The target was a bacterial lipid/polyisoprenoid-binding YceI-like domain-containing protein.

Target sequence: MSVPIPAGTYVIDPSHTEVGFVARHAMVTKVRGYFRAVEGQIVVADEFANSSATATMKVDSVDTGNGDRDGHLKSADFFDAENTPEITFVSTGIKDVKGDEFTLVGDLTIKGITKPVELETEFNGAATDPFGNARIGFSAETEVEREDWGLTWNAALETGGVLVSKKIKLVLDISAIKQA

Starting nanobody, numbered sequentially along its chain: QVQLVESGGGLVQPGGSLRLSCAASGFVLRVAAMNWVRQPPGKGLEWVSGITAKGDTITYADSVEGRFTIIRDNDKKMVYLQMTSLKTEDTAVYYCAKDVFPDSIGNPDNLDFDSEGQGTQVTVSS

Here is the predicted structure of the unmutated complex.
């Protein structure tokens, strides 16, 4: 890191955090979605490479701006929110640190299936907010294959005549507040 | 949050040159495709140029090919548009646009980009 991040535990601020995804729709347009309910924490170690992060997203908070699509995504044919209501991430390591950029390695669990992912991450800075909180920010992105988590059915295609891509871009904008 | 700040516009005579700059922050520039689009007076957006995240594919609209050059500098978090041999038809507000897909460039019929900045005005007039 070009600027040291004070060691400590930071709690994800869901009101300034976006957990997003983007898929190609019919090879022509993009569909964006978000998980609006997120919680988690970031533990910054004295040695940054020993830092860790966890996050939990509620499946039923999925929001693509289309109620019919959101309903299909929550169904048993896709995320199966009734039986697998949470998506979780647990970091397992940090590698390739160069300046404020690094790769965050971790286990992503969707629909009960756990697979390793690598998040291309940038530290955006630290600040004291107007309420006196020590705040840190990160941006992260990765591309995943949804079928690796068993997300193979495409009920949304049948209702709208629309093909949703197998490759999904995860786009994260994280804000976290240091705990006392 | 994604922030794109365009600058470098101005008033120039036909045949002149300008270099537009786009300062990018709040995302990982090196994994994003970057595009320039423009909005001529009273018209919709039109795509101008794009560069892939790897920088291995660069494309231009037919109307600007040979006159404009797109450049990315991932270390400085900057994207540029070097414009030469400017014509009155190039008068527009120019925007830098991010796309999360690393190869999303060169689609003049689809300008669905992730974000756009405030733009910078280029006016070509004698």
């Amino acid at each position: 890191m070009s600027v040291p991040i004070p060691a400590g535990t930071y709690v994800i601020d869901p009101s300034h955090t976006e957990v997003g995804f983007v898929a190609r729709h019919a090879m022509v347009t993009k569909v964006r979605g978000y998980f609006r309910a997120v919680e988690g924490q970031i533990v910054v170690a004295d040695e940054f490479a020993n830092s860790s992060a966890t996050a939990t997203m509620k499946v039923d908070s999925v929001d693509t701006g289309n109620g019919d699509r959101d309903g299909h995504l929550k169904s048993a044919d896709f995320f199966d929110a009734e039986n697998t209501p949470e998506i979780t991430f647990v970091s397992t390591g940090i590698k390739d640190v160069k300046g404020d950029e690094f790769t965050l390695v971790g286990d992503l669990t969707i629909k009960g299936i756990t697979k390793p992912v690598e998040l291309e991450t940038e530290f955006n800075g630290a600040a004291t907010d107007p309420f006196g909180n020590a705040r840190i920010g990160f941006s992260a992105e990765t591309e995943v294959e949804r079928e690796d988590w068993g997300l193979t059915w495409n009920a949304a295609l049948e209702t709208g005549g629309v093909l949703v891509s197998k490759k999904i871009k995860l786009v994260l904008d994280i804000s976290a507040i240091k705990q006392a | 949050q994604v922030q794109l700040v365009e600058s470098g516009g101005g008033l120039v005579q036909p045949g002149g040159s300008l270099r537009l700059s786009c300062a990018a922050s709040g995302f990982v520039l090196r994994v994003a495709a970057m595009n320039w689009v423009r909005q001529p007076p009273g018209k919709g957006l039109e795509w101008v140029s794009g560069i892939t995240a790897k920088g291995d594919t660069i494309t231009y609209a037919d109307s600007v090919e040979g006159r404009f050059t797109i450049i990315r500098d991932n270390d400085k978090k900057m994207v540029y548009l070097q414009m030469t041999s400017l014509k009155t038809e190039d008068t527009a507000v120019y925007y830098c646009a991010k796309d999360v897909f690393p190869d999303s460039i060169g689609n003049p019929d689809n300008l669905d980009f992730d974000s756009e900045g405030q733009g910078t005005q280029v006016t070509v007039s004698s």

All structures and binding effects described here were predicted by computation, and none was measured.

Phe27His with Phe101Ile was predicted to be very unfavorable for binding relative to the starting nanobody, the first template. Binder Phe101 had packed against target Val22, Ala23, Arg24, Lys30 and Lys169, whereas Phe27 had only grazed the surface. The variant could not be placed reliably. Loss of the ring at 101 was the likelier cause, although the swaps were not separated.

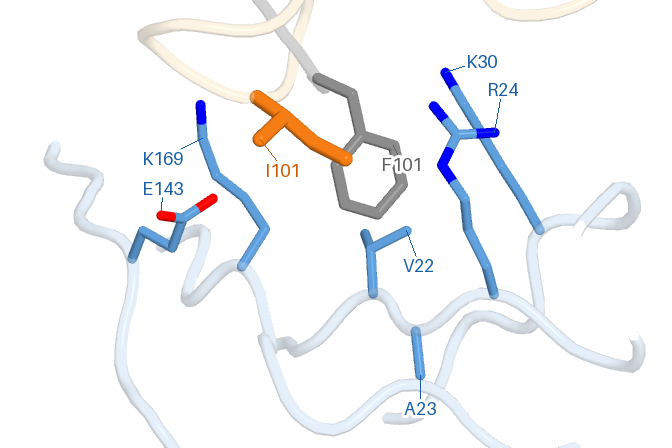
Phe101Ile, with the old side chain gray, the new one orange, and target residues including Val22, Arg24, Lys30 and Lys169 blue. Each close-up shows one of several predicted models, with close polar atoms joined by dashes; a bond that most other predictions lack is treated as absent in the text.

Ala32Ser with Asn110Asp was read as a probable gain in predicted affinity, and this variant became the template. Binder Ser32 lightly touched target Glu141, while position 110 lost its hydrogen bond to the backbone of target Val28. The binder's own Val28 gained packing against target Ser139 and Glu141, and its Arg30 against target Glu101, so the benefit may have been indirect.

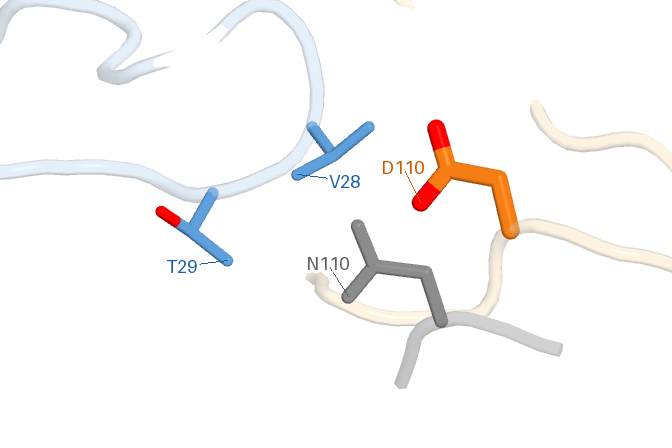
Asn110Asp beside target Val28 and Thr29.

Computed affinity following Arg30Gly and Asp112Gly turned out much lower, and the template was kept. Binder Arg30 had formed salt bridges with target Glu101 and Glu120 and a hydrogen bond to the backbone of target Phe102. The backbone of binder Asp112 had bonded to target Lys30. No dependable binding mode remained, plausibly because the glycines removed the charge pairing and loosened both loops.

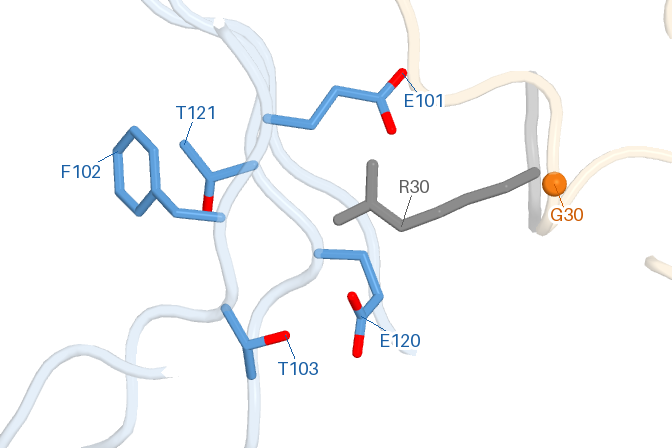
Arg30Gly with target Glu101, Phe102, Glu120 and Thr121.

As a variant of the template, Phe101His with Asp112Arg was a much weaker predicted binder and was dropped. Its position on the target was uncertain. Histidine offered a smaller, more polar ring to the patch around target Val22, and arginine brought positive charge to a position beside target Lys30. Either could have disrupted the interface.

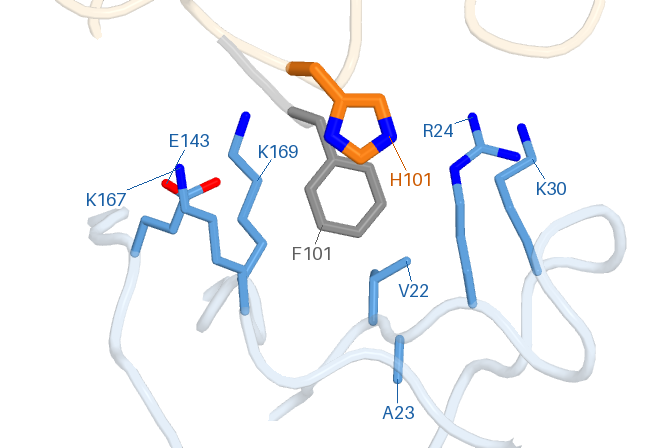
Phe101His among target Val22, Ala23, Arg24, Lys30 and Lys169.

Val31His with Val100Glu was a large loss for modelled binding. Binder Val31 had rested on target Glu120 and Glu141, and binder Val100 on target Val22, Lys169 and Val171. Both valines had also bonded through their backbones to target Lys169. No reliable complex emerged, perhaps because histidine was too bulky or because glutamate put a charge against nonpolar side chains.

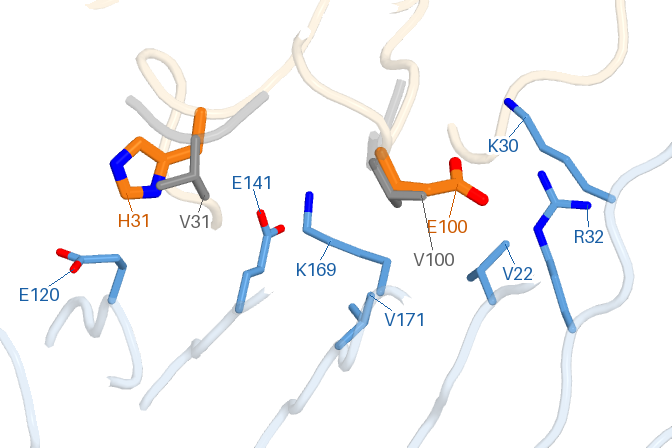
Val100Glu and Val31His with target Val22, Glu120, Glu141, Lys169 and Val171.

Phe101Glu with Asp114Glu was strongly unfavorable for predicted binding. Binder Asp114 had formed a salt bridge with target Arg32, and glutamate preserved that charge on a longer arm. At 101, glutamate removed the aromatic surface. The variant had no trustworthy pose, which suggested that a charge complementary to nearby target Arg24, Lys30 and Lys169 was no substitute for packing.

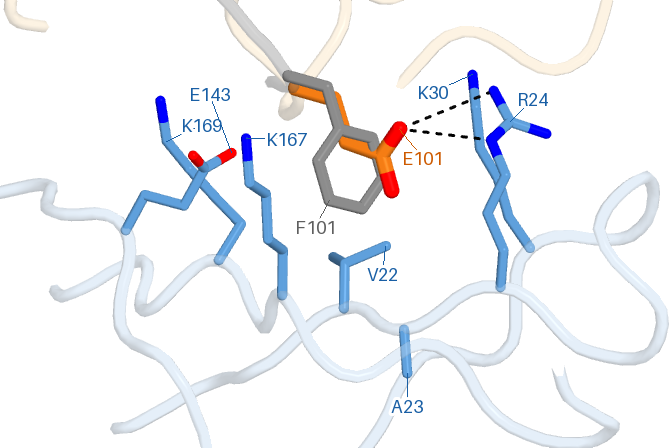
Phe101Glu near target Val22, Arg24, Lys30 and Lys169.

The reading for Val28Ile with Val100Leu was a probable large loss in computed affinity. Binder Val28 had sat against target Glu120, Thr121, Ser139 and Glu141, and binder Val100 against target Val22, Lys169 and Val171. Each swap added only one carbon and stayed hydrophobic, yet the variant could not be positioned with confidence. At least one site apparently had little tolerance for a larger or differently branched side chain.

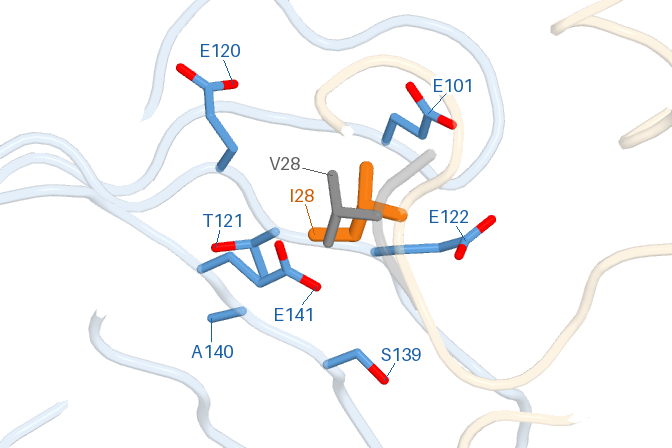
Val28Ile with target Glu120, Thr121, Ser139, Ala140 and Glu141.

Predicted affinity following Phe27Gly and Ser104Gln turned out much higher, making this variant the template. Position 27 remained marginal to the interface, while binder Gln104 packed against target Arg24 where serine had made a hydrogen bond. Binder Arg30 gained a salt bridge with target Glu122 and a bond to the backbone of target Thr121, and binder Asp112 gained one to the backbone of target Lys30. Glycine may have let the loop carrying Arg30 settle better, but its share of the gain was not isolated.

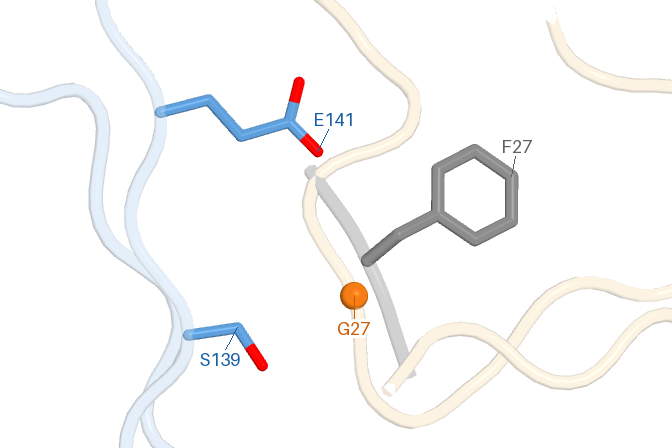
Phe27Gly beside target Ser139 and Glu141.

Relative to this template, Arg30Thr with Phe101Leu was modelled as a far weaker binder. No credible pose was obtained. Threonine lacked the reach and charge with which Arg30 had engaged target Glu101, Glu120 and Glu122. Leucine, although hydrophobic, lacked the flat ring that had lain against target Val22, Arg24, Lys30 and Lys169. Both deficits may have contributed.

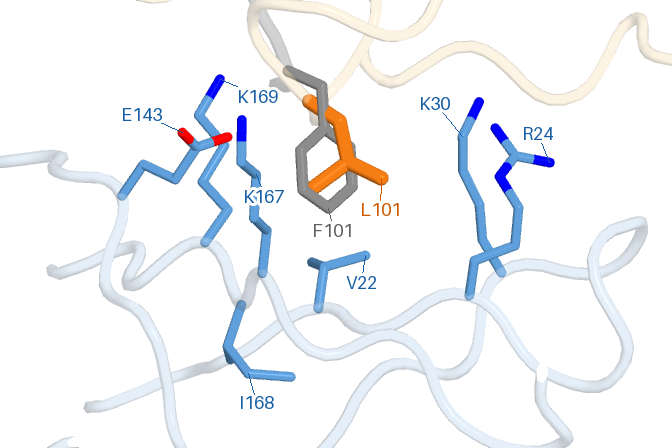
Phe101Leu among target Val22, Arg24, Lys30 and Lys169.

Val31Arg with Phe101Asp was a major loss for predicted binding. On charge alone, arginine might have suited target Glu120 and Glu141, and aspartate the basic target residues around binder position 101. The complex was nevertheless too uncertain to interpret, consistent with these sites depending more on nonpolar fit than on opposite charges.

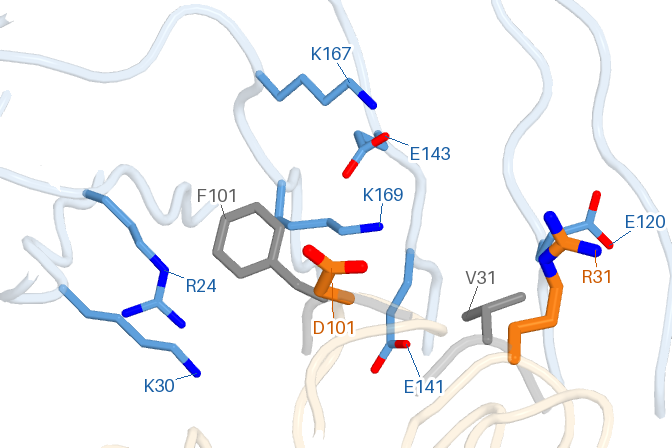
Phe101Asp and Val31Arg with target Arg24, Lys30, Glu120, Glu141 and Lys169.

Val31Glu with Asp112Glu was computed to be highly unfavorable for binding. Binder Glu31 kept the valine's contacts but placed a negative charge close to target Glu120. Binder Glu112 only brushed target Arg32, giving up the aspartate's salt bridge there and its hydrogen bonds with target Lys30. Backbone bonds from binder Gly26 and Phe113 to the target also disappeared. Repulsion at 31 and excess length at 112 probably outweighed some new packing elsewhere.

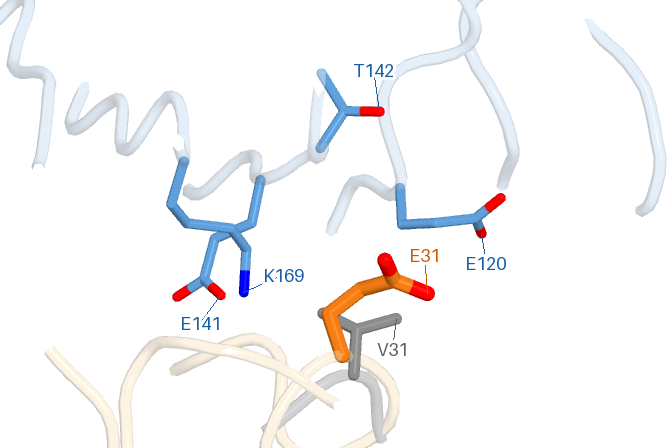
Val31Glu near target Glu120, Glu141 and Lys169.

Gly27Phe with Pro102Asp was judged a probable loss in modelled affinity. Both positions touched the target only lightly before and after. However, binder Arg30 lost its salt bridge with target Glu122, binder Val100 its packing against target Lys169, and binder Asp112 the bond from its backbone to target Lys30. This fitted an indirect benefit from Gly27, although removing the rigid proline could also have mattered.

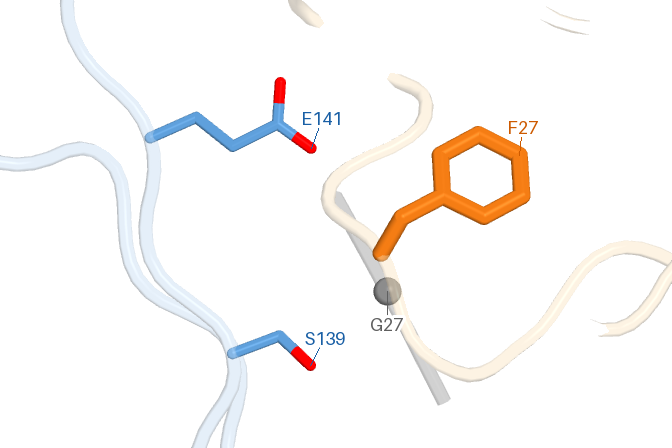
Gly27Phe beside target Ser139 and Glu141.

After Gly27Ser and Asp112Asn, predicted affinity came out far lower. Binder Asn112 kept its backbone bond to target Lys30, but the neutral side chain lost the salt bridge with target Arg32 and the bond to the Lys30 backbone. Ser27 made little contact, and binder Arg30 again parted from target Glu122. The result suggested a need for charge at 112, glycine at 27, or both.

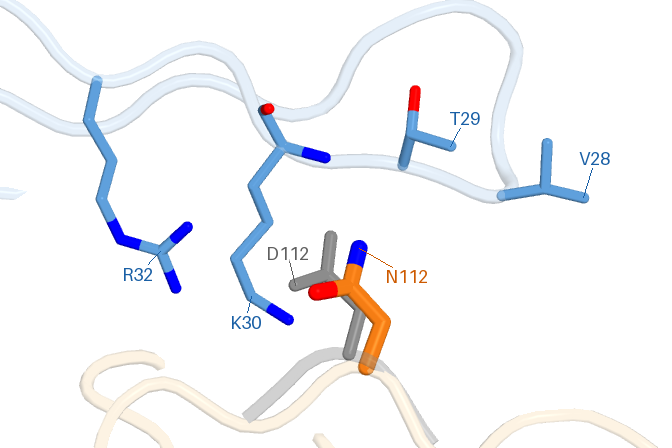
Asp112Asn with target Val28, Thr29, Lys30 and Arg32.

The variant carrying Val28Asp and Pro102Ser was expected to bind much more weakly than the template. Binder Asp28 lost the valine's packing and lay near the like charges of target Glu101 and Glu120, while neighboring binder Arg30 lost its links to target Thr121 and Glu122. New hydrogen bonds from binder Ser102 to target Glu143, and a salt bridge from binder Asp103 to target Lys167, evidently did not compensate.

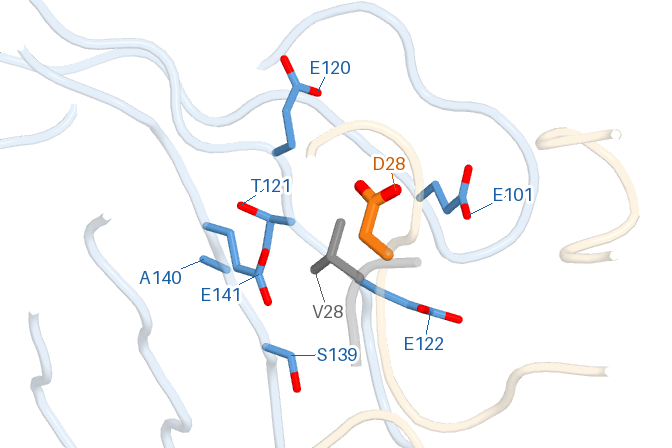
Val28Asp among target Glu101, Glu120, Thr121, Glu122 and Glu141.

Gly26Tyr with Arg30Tyr was a heavy loss for computed binding. The backbone of binder Gly26 had bonded to target Ser139, and binder Arg30 had paired with the target's glutamate cluster. The variant found no well-defined placement. Tyrosine could not replace those salt bridges, and added bulk at 26 may also have distorted the loop.

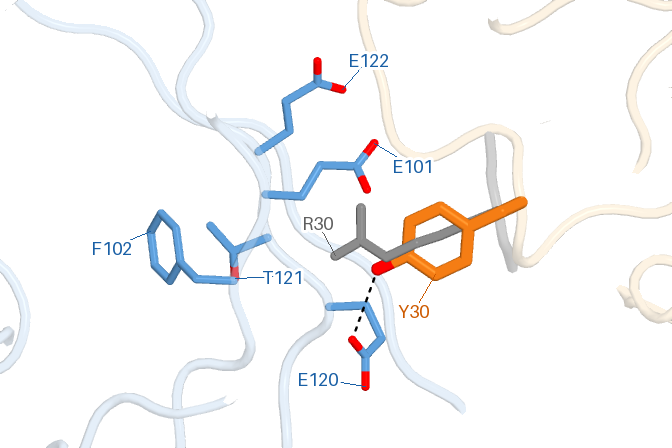
Arg30Tyr with target Glu101, Phe102, Glu120 and Glu122.

Val31Lys with Asp99Glu was markedly unfavorable for predicted binding. Lysine replaced a compact side chain lying against target Glu120 and Glu141, and glutamate lengthened the acid that had paired with target Lys30. Without a reliable structure the cause stayed open, but, as with arginine, a positive charge at binder position 31 brought no evident benefit.

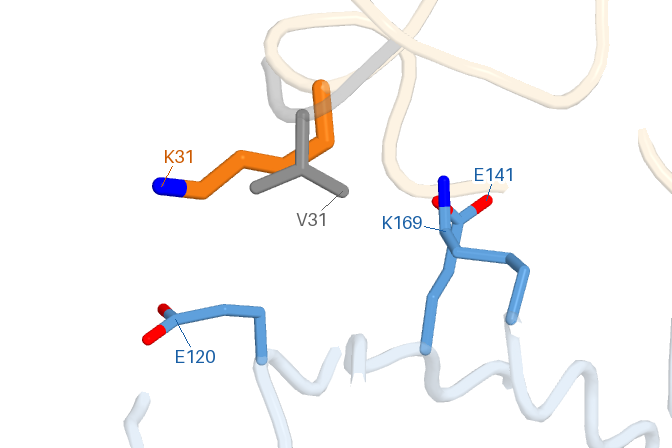
Val31Lys near target Glu120, Glu141 and Lys169.

Ile58Thr with Ile105Leu was read as a probable gain in computed affinity, and both swaps entered the template. Neither position contacted the target consistently before or after. Elsewhere, binder Ser32 gained a hydrogen bond to target Glu141 as binder Val31 lost its packing there, and binder Pro102 settled against target Glu143. The contacts did not reveal how the swaps produced these shifts.

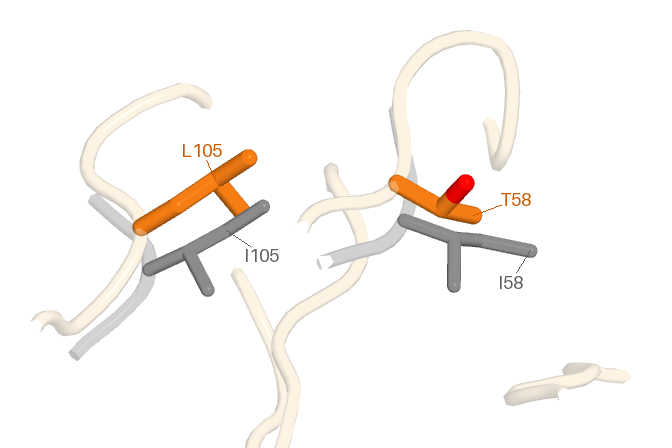
Ile58Thr and Ile105Leu, with no target residue near enough to be drawn.

Modelled affinity following Gly26Leu and Arg30Lys turned out lower, and the template was retained. Binder Lys30 kept salt bridges with target Glu101 and Glu120 but lost the one with Glu122, along with the arginine's packing and its bonds to the backbones of target Phe102 and Thr121. Leu26 made only slight contact. Positive charge thus seemed to preserve part of the role of arginine, whose broad guanidinium group can bond in several directions.

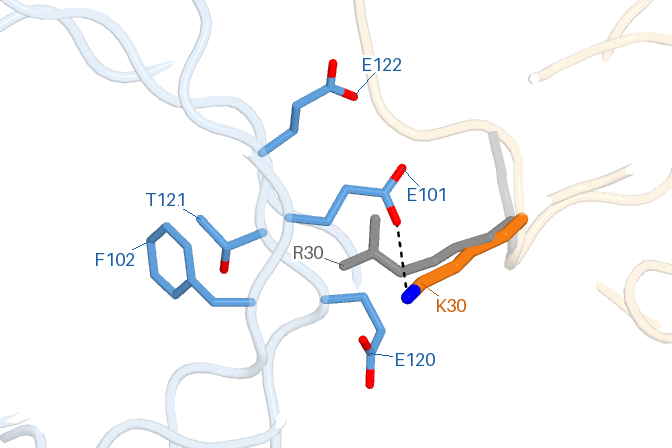
Arg30Lys with target Glu101, Phe102, Glu120, Thr121 and Glu122.

The best design carried Phe27Gly, Ala32Ser, Ile58Thr, Ser104Gln, Ile105Leu and Asn110Asp. It had a confidently modelled interface and was predicted to bind far better than the starting nanobody.

Final sequence: QVQLVESGGGLVQPGGSLRLSCAASGGVLRVSAMNWVRQPPGKGLEWVSGITAKGDTTTYADSVEGRFTIIRDNDKKMVYLQMTSLKTEDTAVYYCAKDVFPDQLGNPDDLDFDSEGQGTQVTVSS

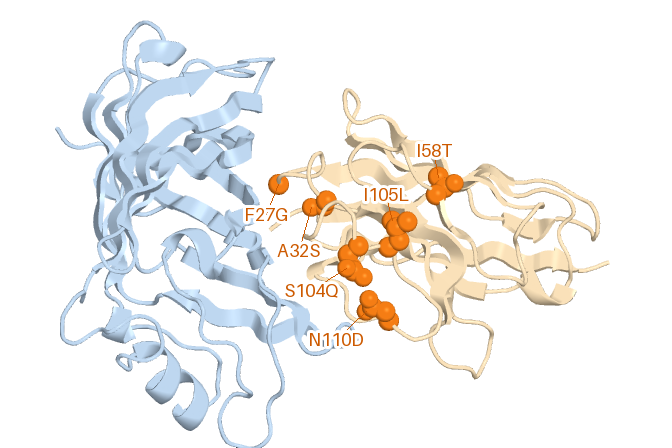
The final complex, with the target pale blue, the binder pale orange and the side chains that differ from the start shown as orange spheres.

Overall, the predictions favored a binder with closely fitted nonpolar side chains and well-placed charges, although paired swaps left each position's role an inference. Binder position 101 called for phenylalanine against target Val22, Ala23, Arg24, Lys30 and Lys169. Compact valines suited binder positions 28 and 31, near target Glu120, and position 100, against target Val22, Lys169 and Val171. Binder Arg30 best matched the acidic patch of target Glu101, Glu120 and Glu122, while binder aspartates at 99, 110, 112 and 114 matched the basic patch of target Arg24, Lys30 and Arg32.

Predicted gains came from swaps around the main contacts, in variants that included glycine at binder position 27, serine at 32 facing target Glu141 and glutamine at 104 against target Arg24. The predictions disfavored replacing binder Phe101 or Arg30, enlarging or charging the interface valines, placing acids beside the target's glutamates, and lengthening or neutralizing binder Asp112.